# Nanobody design against the cell division protein BolA: edits taken one at a time

Target, BolA from a gammaproteobacterium (possibly one domain of it): MKDEIVTALKTAFPDANIDLELSGNRAELAIVSSAFAGLARVRRQQAVYACIQQFIADGSLHAVTMRVLTPDEARAG

Starting binder, a 114-residue nanobody: QVQLVESGGGLVQAEGSLRLSCLVSGDGFSISILGWYRQAPGKQREFVARILGRSNIYYADSVRGRFTISKDNSKKTLYLQMGSLQPEDTAVYYCRLISDGDYWGQGTQVTVSS

Residues are numbered sequentially along each chain as shown, not by an antibody scheme. The structures and the binding outcomes were all computed by a model; nothing here was measured.

The site on BolA combines strand residues (N17 to D19, E21, E28 to A30, V32, T65 to R67, L69) with a helix and the chain's end (P71, A74 to G77). It offers a greasy patch, a polar and acidic edge around N17, D19 and E21, and some positive charge from R67 and R75.

In the starting model, the binder's CDR1 put I31 against E28, L29, A30, T65 and R67, with I33 on L69. In CDR2, R50 lay along R75, A76 and G77, S55 and N56 hydrogen-bonded to N17, and Y58 rested on R75. In CDR3, the backbone of S99 hydrogen-bonded to R67, and D100 paired with R41. Each design below changed the reference, meaning the best design so far.

## 1. Y58->F

Evaluated Y58->F: this binder was predicted to bind about as strongly as the reference, which stayed as it was. Y58, in CDR2, lay against the target's R75. The model did not place F58 reliably, so its contacts can't be read. The replacement removes a hydroxyl but keeps the aromatic ring, which suggests that the hydroxyl matters little here.

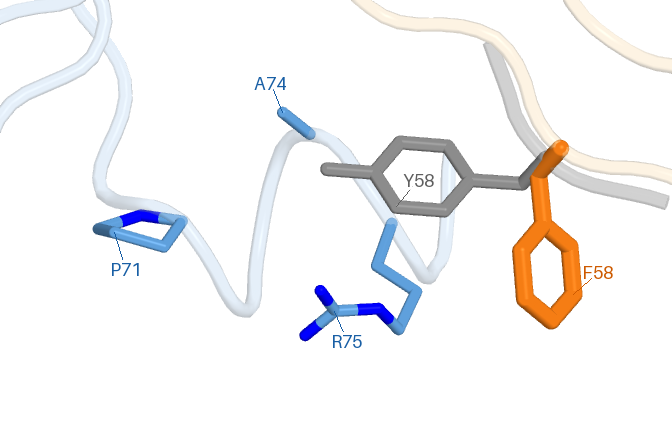
Close-up of Y58->F with target residues P71, A74 and R75; the old side chain is gray, the new one orange and the target blue. The close-ups each come from a single predicted structure, whose polar contacts are dashed; only those that persist from model to model count as bonds in the text.

## 2. S55->Q/S99->G

With S55->Q (CDR2) and S99->G (CDR3) made together, the binder was predicted to bind the target better, and both replacements were carried forward. S55 had hydrogen-bonded to N17. Q55 lay against N17 instead, and its side chain hydrogen-bonded to the backbone of I18. At 99, the backbone hydrogen bond to R67 disappeared and glycine made little contact, while the binder's D100 gained a salt bridge with R67. Glutamine's longer polar side chain probably helped it reach I18, but the pair can't be split into separate credits.

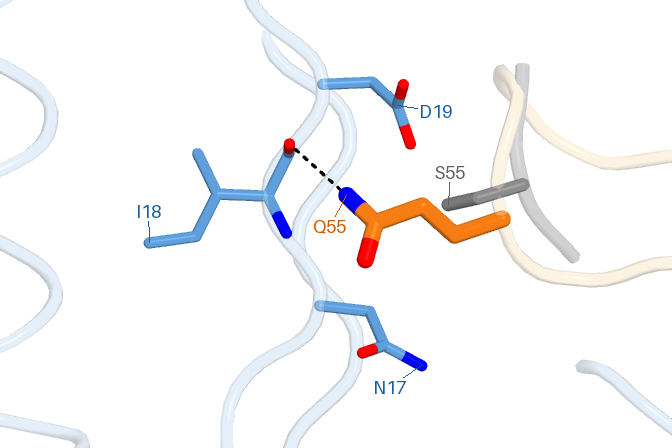
Close-up of S55->Q with target residues N17, I18 and D19.

## 3. I33->L

Under I33->L, predicted affinity for the target held about steady, so the reference kept its isoleucine. I33, in CDR1, touched L69 and G77. L33 kept G77 but lost L69, and the salt bridge between D100 and R67 went too. Isoleucine and leucine are equally greasy and nearly the same size, which may be why the swap cost so little.

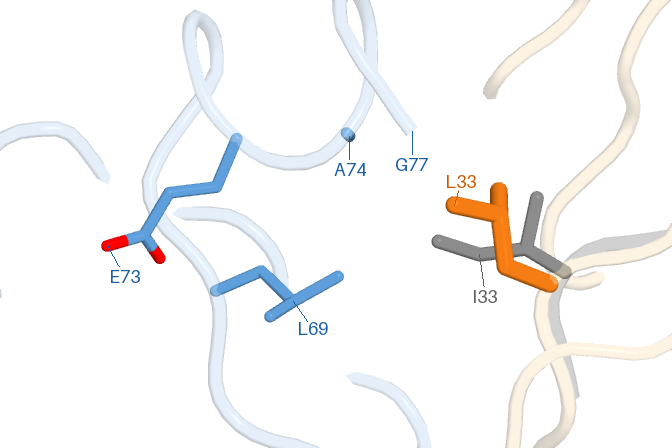
Close-up of I33->L with target residues L69, E73, A74 and G77.

## 4. I31->V/Y58->N

Change: I31->V in CDR1 with Y58->N in CDR2. Predicted effect on the binder's hold on the target: far looser, and neither was kept. I31 had covered E28, L29, A30 and T65, with a backbone hydrogen bond to R67, and Y58 had sat on R75. Neither new residue was placed reliably. Valine is smaller than isoleucine, and asparagine gives up the aromatic ring, so both may have cost contact; the pair doesn't show which mattered more.

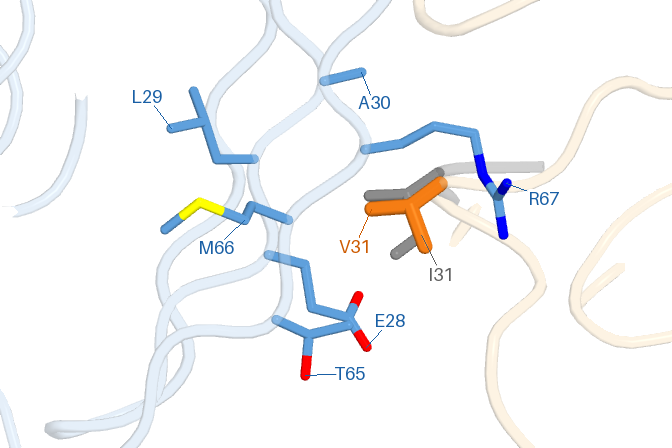
Close-up of I31->V with target residues E28, L29, A30, T65, M66 and R67.

## 5. L52->V

If L52->V was engineered into this binder, the target was predicted to find it a tighter partner, and V52 joined the reference. L52, in CDR2, was near D19, A30, V32, L69 and A74 but made little real contact with any of them. V52 settled against A74. Nearby, R54 gained a salt bridge with E21 and N56 came to rest on N17, while D100 lost its salt bridge with R67. A smaller side chain may simply fit better in this spot.

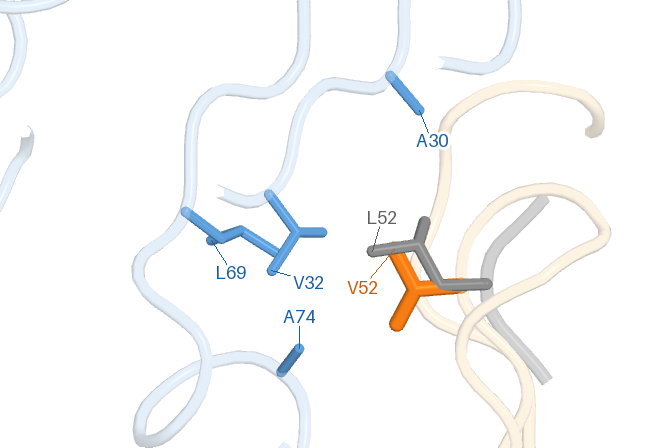
Close-up of L52->V with target residues A30, V32, L69 and A74.

## 6. R54->Y

Evaluated R54->Y: the binder was predicted to bind far more strongly than the reference, and Y54 was carried forward. R54, in CDR2, had salt bridges with D19 and E21 but also sat close to K2, another positive charge. Y54 kept only the backbone hydrogen bond to D19. Losing the repulsion from K2 may have helped, but the listed contacts don't explain so large a gain, since two salt bridges went with it.

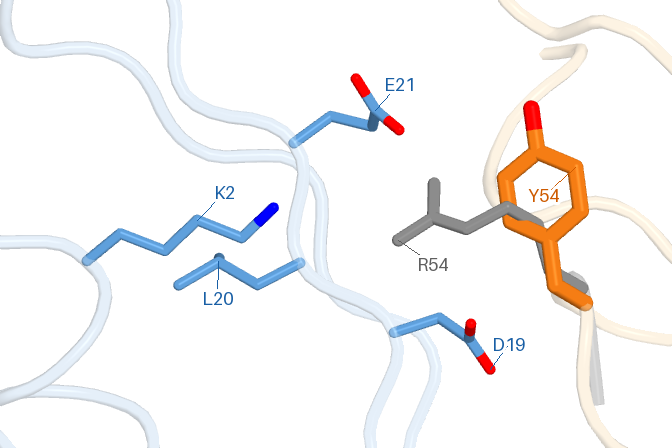
Close-up of R54->Y with target residues K2, D19, L20 and E21.

## 7. D100->E

With D100->E made, the binder was predicted to bind the target about equally well, and the reference kept its aspartate. D100, in CDR3, was by now only loosely in touch with R41 and R67, and E100 was the same. The negative charge facing two arginines was preserved, which fits the lack of change.

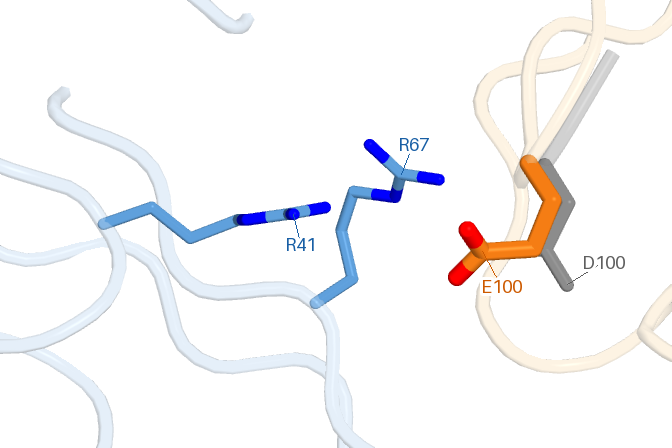
Close-up of D100->E with target residues R41 and R67.

## 8. Y54->R/Q55->R

Under Y54->R with Q55->R, predicted affinity for the target went down sharply, and both were dropped. On paper the pair gained charge contacts: R54 formed a salt bridge with E21 and kept its backbone bond to D19, and R55 formed a salt bridge with D19. In exchange, Q55's contact with N17 and its hydrogen bond to the backbone of I18 were lost, as were N73's contact with E21 and a backbone hydrogen bond from G99 to R67. The new salt bridges evidently didn't make up for the losses in the model.

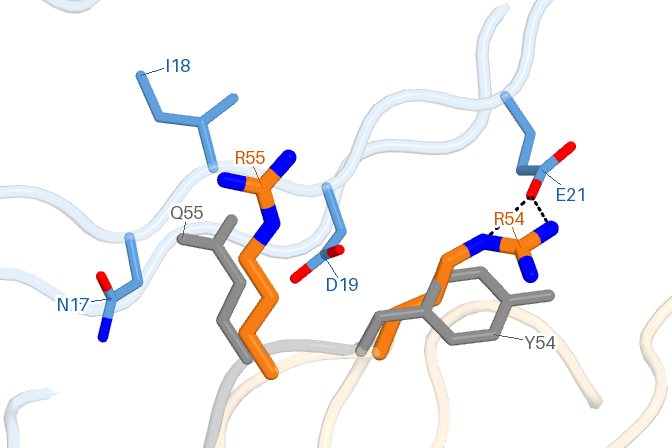
Close-up of Q55->R and Y54->R with target residues N17, I18, D19 and E21.

## 9. N56->D

Change: N56->D in CDR2. Predicted effect on the binder's hold on the target: tighter, so D56 entered the reference. N56 hydrogen-bonded to N17 and lay against N17 and V32, and D56 did all of that too. It also brought a negative charge close to D19, which should be unfavorable. Q55 gained a hydrogen bond to D19, while G99 lost its backbone bond to R67. That new bond from Q55 may account for some of the gain, though the contacts don't settle it.

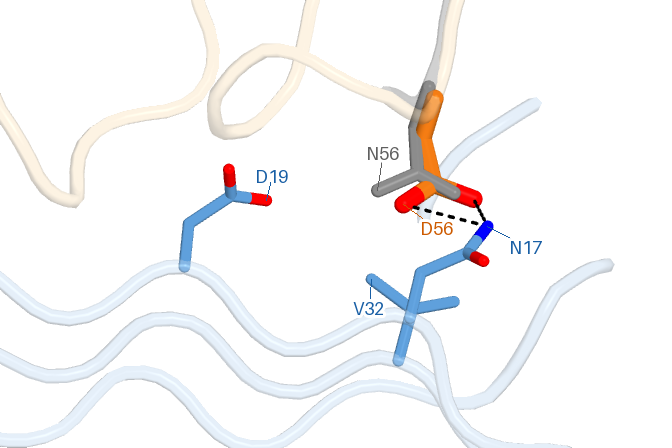
Close-up of N56->D with target residues N17, D19 and V32.

## 10. Q55->R

If Q55->R was engineered into this binder, the target was predicted to find it a far looser partner, and Q55 stayed. Q55 touched N17 and hydrogen-bonded to the backbone of I18 and to D19. R55 kept only the contact with N17, and the binder's I98 also came away from G77. Arginine's positive charge might have been expected to suit D19, yet no salt bridge formed. The loss of both hydrogen bonds is the likelier reason for the drop.

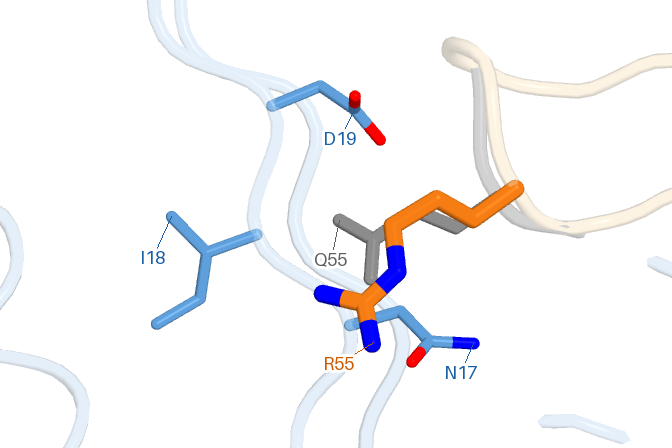
Close-up of Q55->R with target residues N17, I18 and D19.

## 11. Q55->M

Evaluated Q55->M: this binder was predicted to bind far more weakly than the reference, which was unchanged. M55 lay against N17 and I18 but made neither of glutamine's hydrogen bonds. I31 also lost its contacts with M66 and R67. Methionine is similar in length to glutamine but can't offer the same polar group, so polarity, more than reach, seems to be what counted.

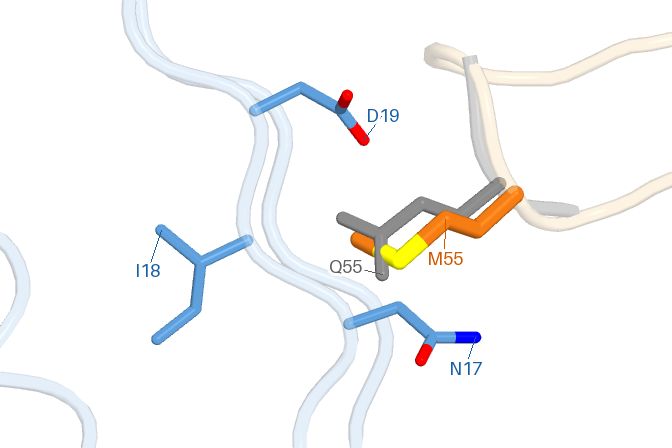
Close-up of Q55->M with target residues N17, I18 and D19.

## 12. Y54->H/Q55->L

With Y54->H and Q55->L made together, the binder was predicted to bind the target far worse, and neither was adopted. Neither new residue was placed reliably, so there are no new contacts to compare. Leucine can't replace glutamine's hydrogen bonds to I18 and D19, which probably contributed. How much the histidine mattered is unknown.

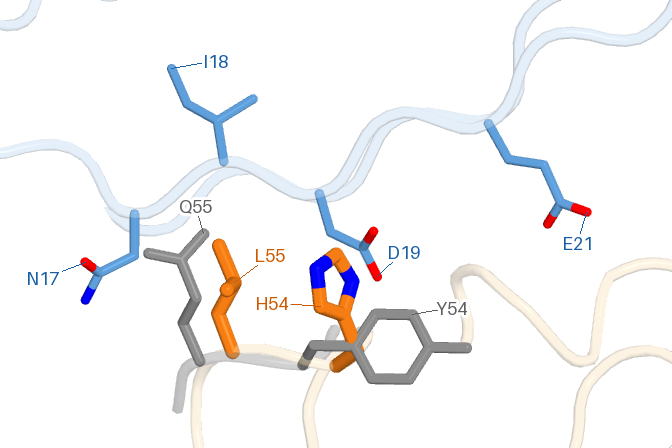
Close-up of Q55->L and Y54->H with target residues N17, I18, D19 and E21.

## 13. G99->Y

Under G99->Y, predicted affinity for the target went down, and glycine stayed in CDR3. G99 had made only slight contact with R67. Y99 formed a backbone hydrogen bond to R67, as did its neighbor I98, but I98 lost its place against G77. Tyrosine's bulk may have shifted the loop, at a cost that the added bonds didn't cover.

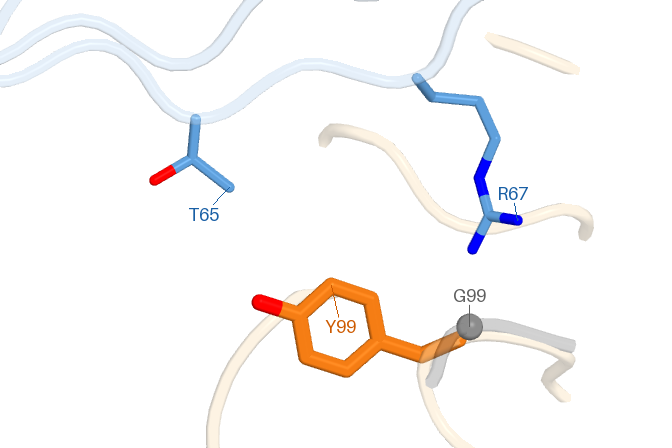
Close-up of G99->Y with target residues T65 and R67.

## 14. I31->L

Change: I31->L in CDR1. Predicted effect on the binder's hold on the target: far looser, so I31 remained. I31 was covering E28, L29, A30, T65, M66 and R67. L31 kept the first four and gained a backbone hydrogen bond to R67, but lost its side-chain contact with M66 and R67. Q55's bond to D19 and N73's contact with E21 went as well. Leucine is just as greasy and the same size, so the difference probably lies in side-chain shape.

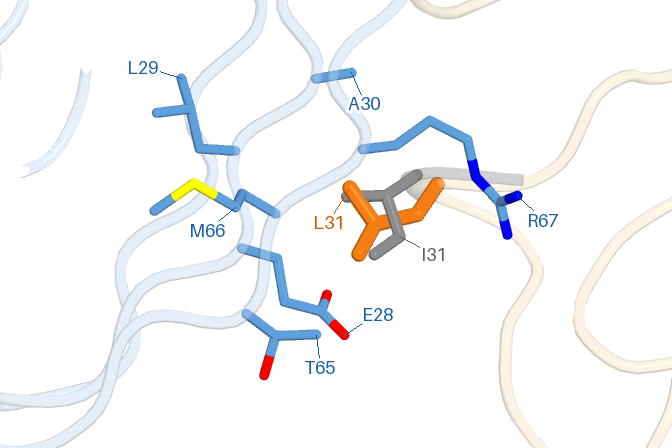
Close-up of I31->L with target residues E28, L29, A30, T65, M66 and R67.

## 15. D56->I

If D56->I was engineered into this binder, the target was predicted to find it a far looser partner, and D56 stayed. D56 hydrogen-bonded to N17 and touched N17 and V32, despite sitting near the like-charged D19. I56 was not placed reliably. Its side chain can't hydrogen-bond to N17 at all, which is the simplest explanation.

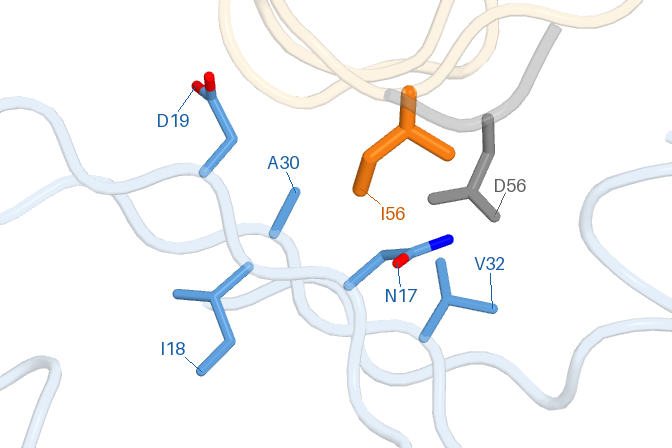
Close-up of D56->I with target residues N17, I18, D19, A30 and V32.

## 16. G99->W

Evaluated G99->W: the binder was predicted to bind far more weakly than the reference, which kept its glycine. W99 gained contact with T65, and both it and I98 formed backbone hydrogen bonds to R67. Meanwhile I31 lost R67 and I98 lost G77. As with tyrosine, a bulky ring here appears to have disturbed better contacts next door.

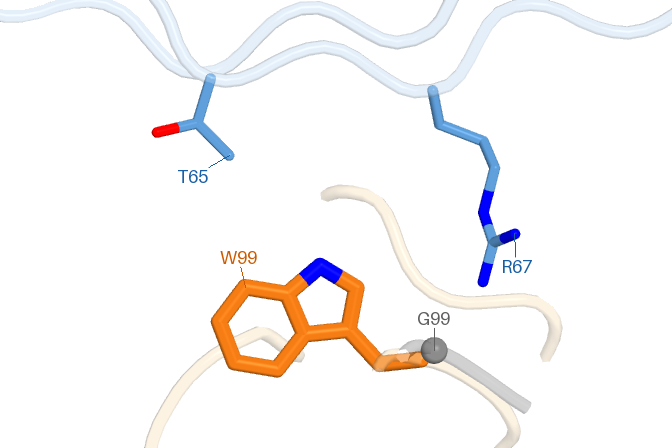
Close-up of G99->W with target residues T65 and R67.

## 17. I31->D/G53->R

With I31->D (CDR1) and G53->R (CDR2) made together, the binder was predicted to bind the target far worse, and both were discarded. The modelled binder also sat differently on BolA: D31 formed a salt bridge with R43, and R53 lay against G38 and hydrogen-bonded to its backbone. Putting a charge where I31 had covered a largely greasy patch probably hurt, but the effect of R53 can't be separated out.

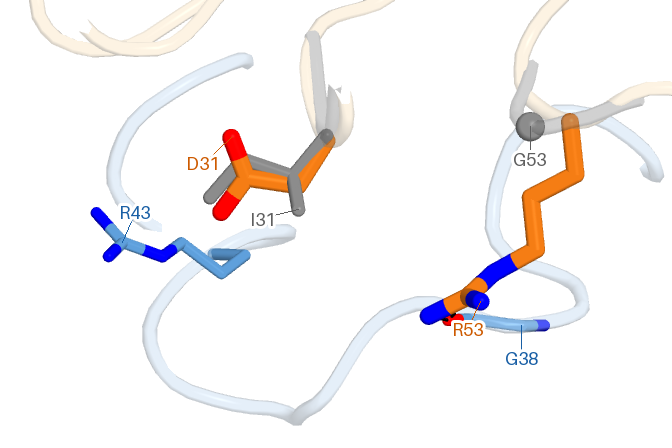
Close-up of I31->D and G53->R with target residues G38 and R43, the old binder laid onto the new pose.

## 18. Y58->M

Under Y58->M, predicted affinity for the target went down sharply, and Y58 was retained. Y58 touched A74 and R75, whereas M58 touched only R75. R50 gained a hydrogen bond to the backbone of A74 but moved off G77, I31 lost M66, and Q55 lost its bond to D19. Methionine is greasy but has no ring, so the aromatic ring seems to be what this spot favors.

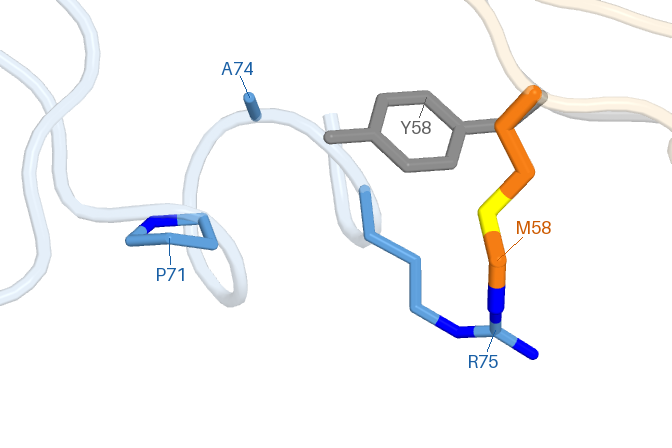
Close-up of Y58->M with target residues P71, A74 and R75.

## The best design

The best design carried L52->V, R54->Y, S55->Q, N56->D and S99->G, and was predicted to bind far better than the start: QVQLVESGGGLVQAEGSLRLSCLVSGDGFSISILGWYRQAPGKQREFVARIVGYQDIYYADSVRGRFTISKDNSKKTLYLQMGSLQPEDTAVYYCRLIGDGDYWGQGTQVTVSS

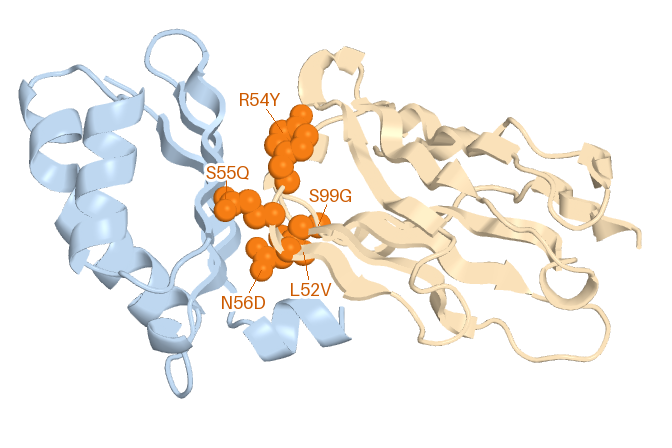
The whole final complex, with the target pale blue, the binder pale orange and the side chains that differ from the start shown as orange spheres.

## What this target wants from a binder

The predictions favored a greasy CDR1 beside a mostly polar CDR2. At 31, isoleucine covered the patch from E28 to R67; leucine alone was far worse, and valine and aspartate also failed, though only in pairs. Position 33 was more forgiving and accepted isoleucine or leucine.

CDR2 carried most of the gains. Position 55 favored glutamine, which could hydrogen-bond to I18 and D19; arginine and methionine each failed alone. Position 56 favored aspartate, then asparagine, and not greasy isoleucine. Position 54 favored tyrosine over arginine, for reasons the contacts leave open. Position 52 preferred valine to leucine, and 58 called for an aromatic ring, with tyrosine and phenylalanine about equal.

In CDR3, bulky rings at 99 are best avoided. Glycine served well there, though its advantage over serine was never tested separately. At 100, either acid would do. The broader caution is that new salt bridges or backbone hydrogen bonds did not reliably make up for a lost fit elsewhere.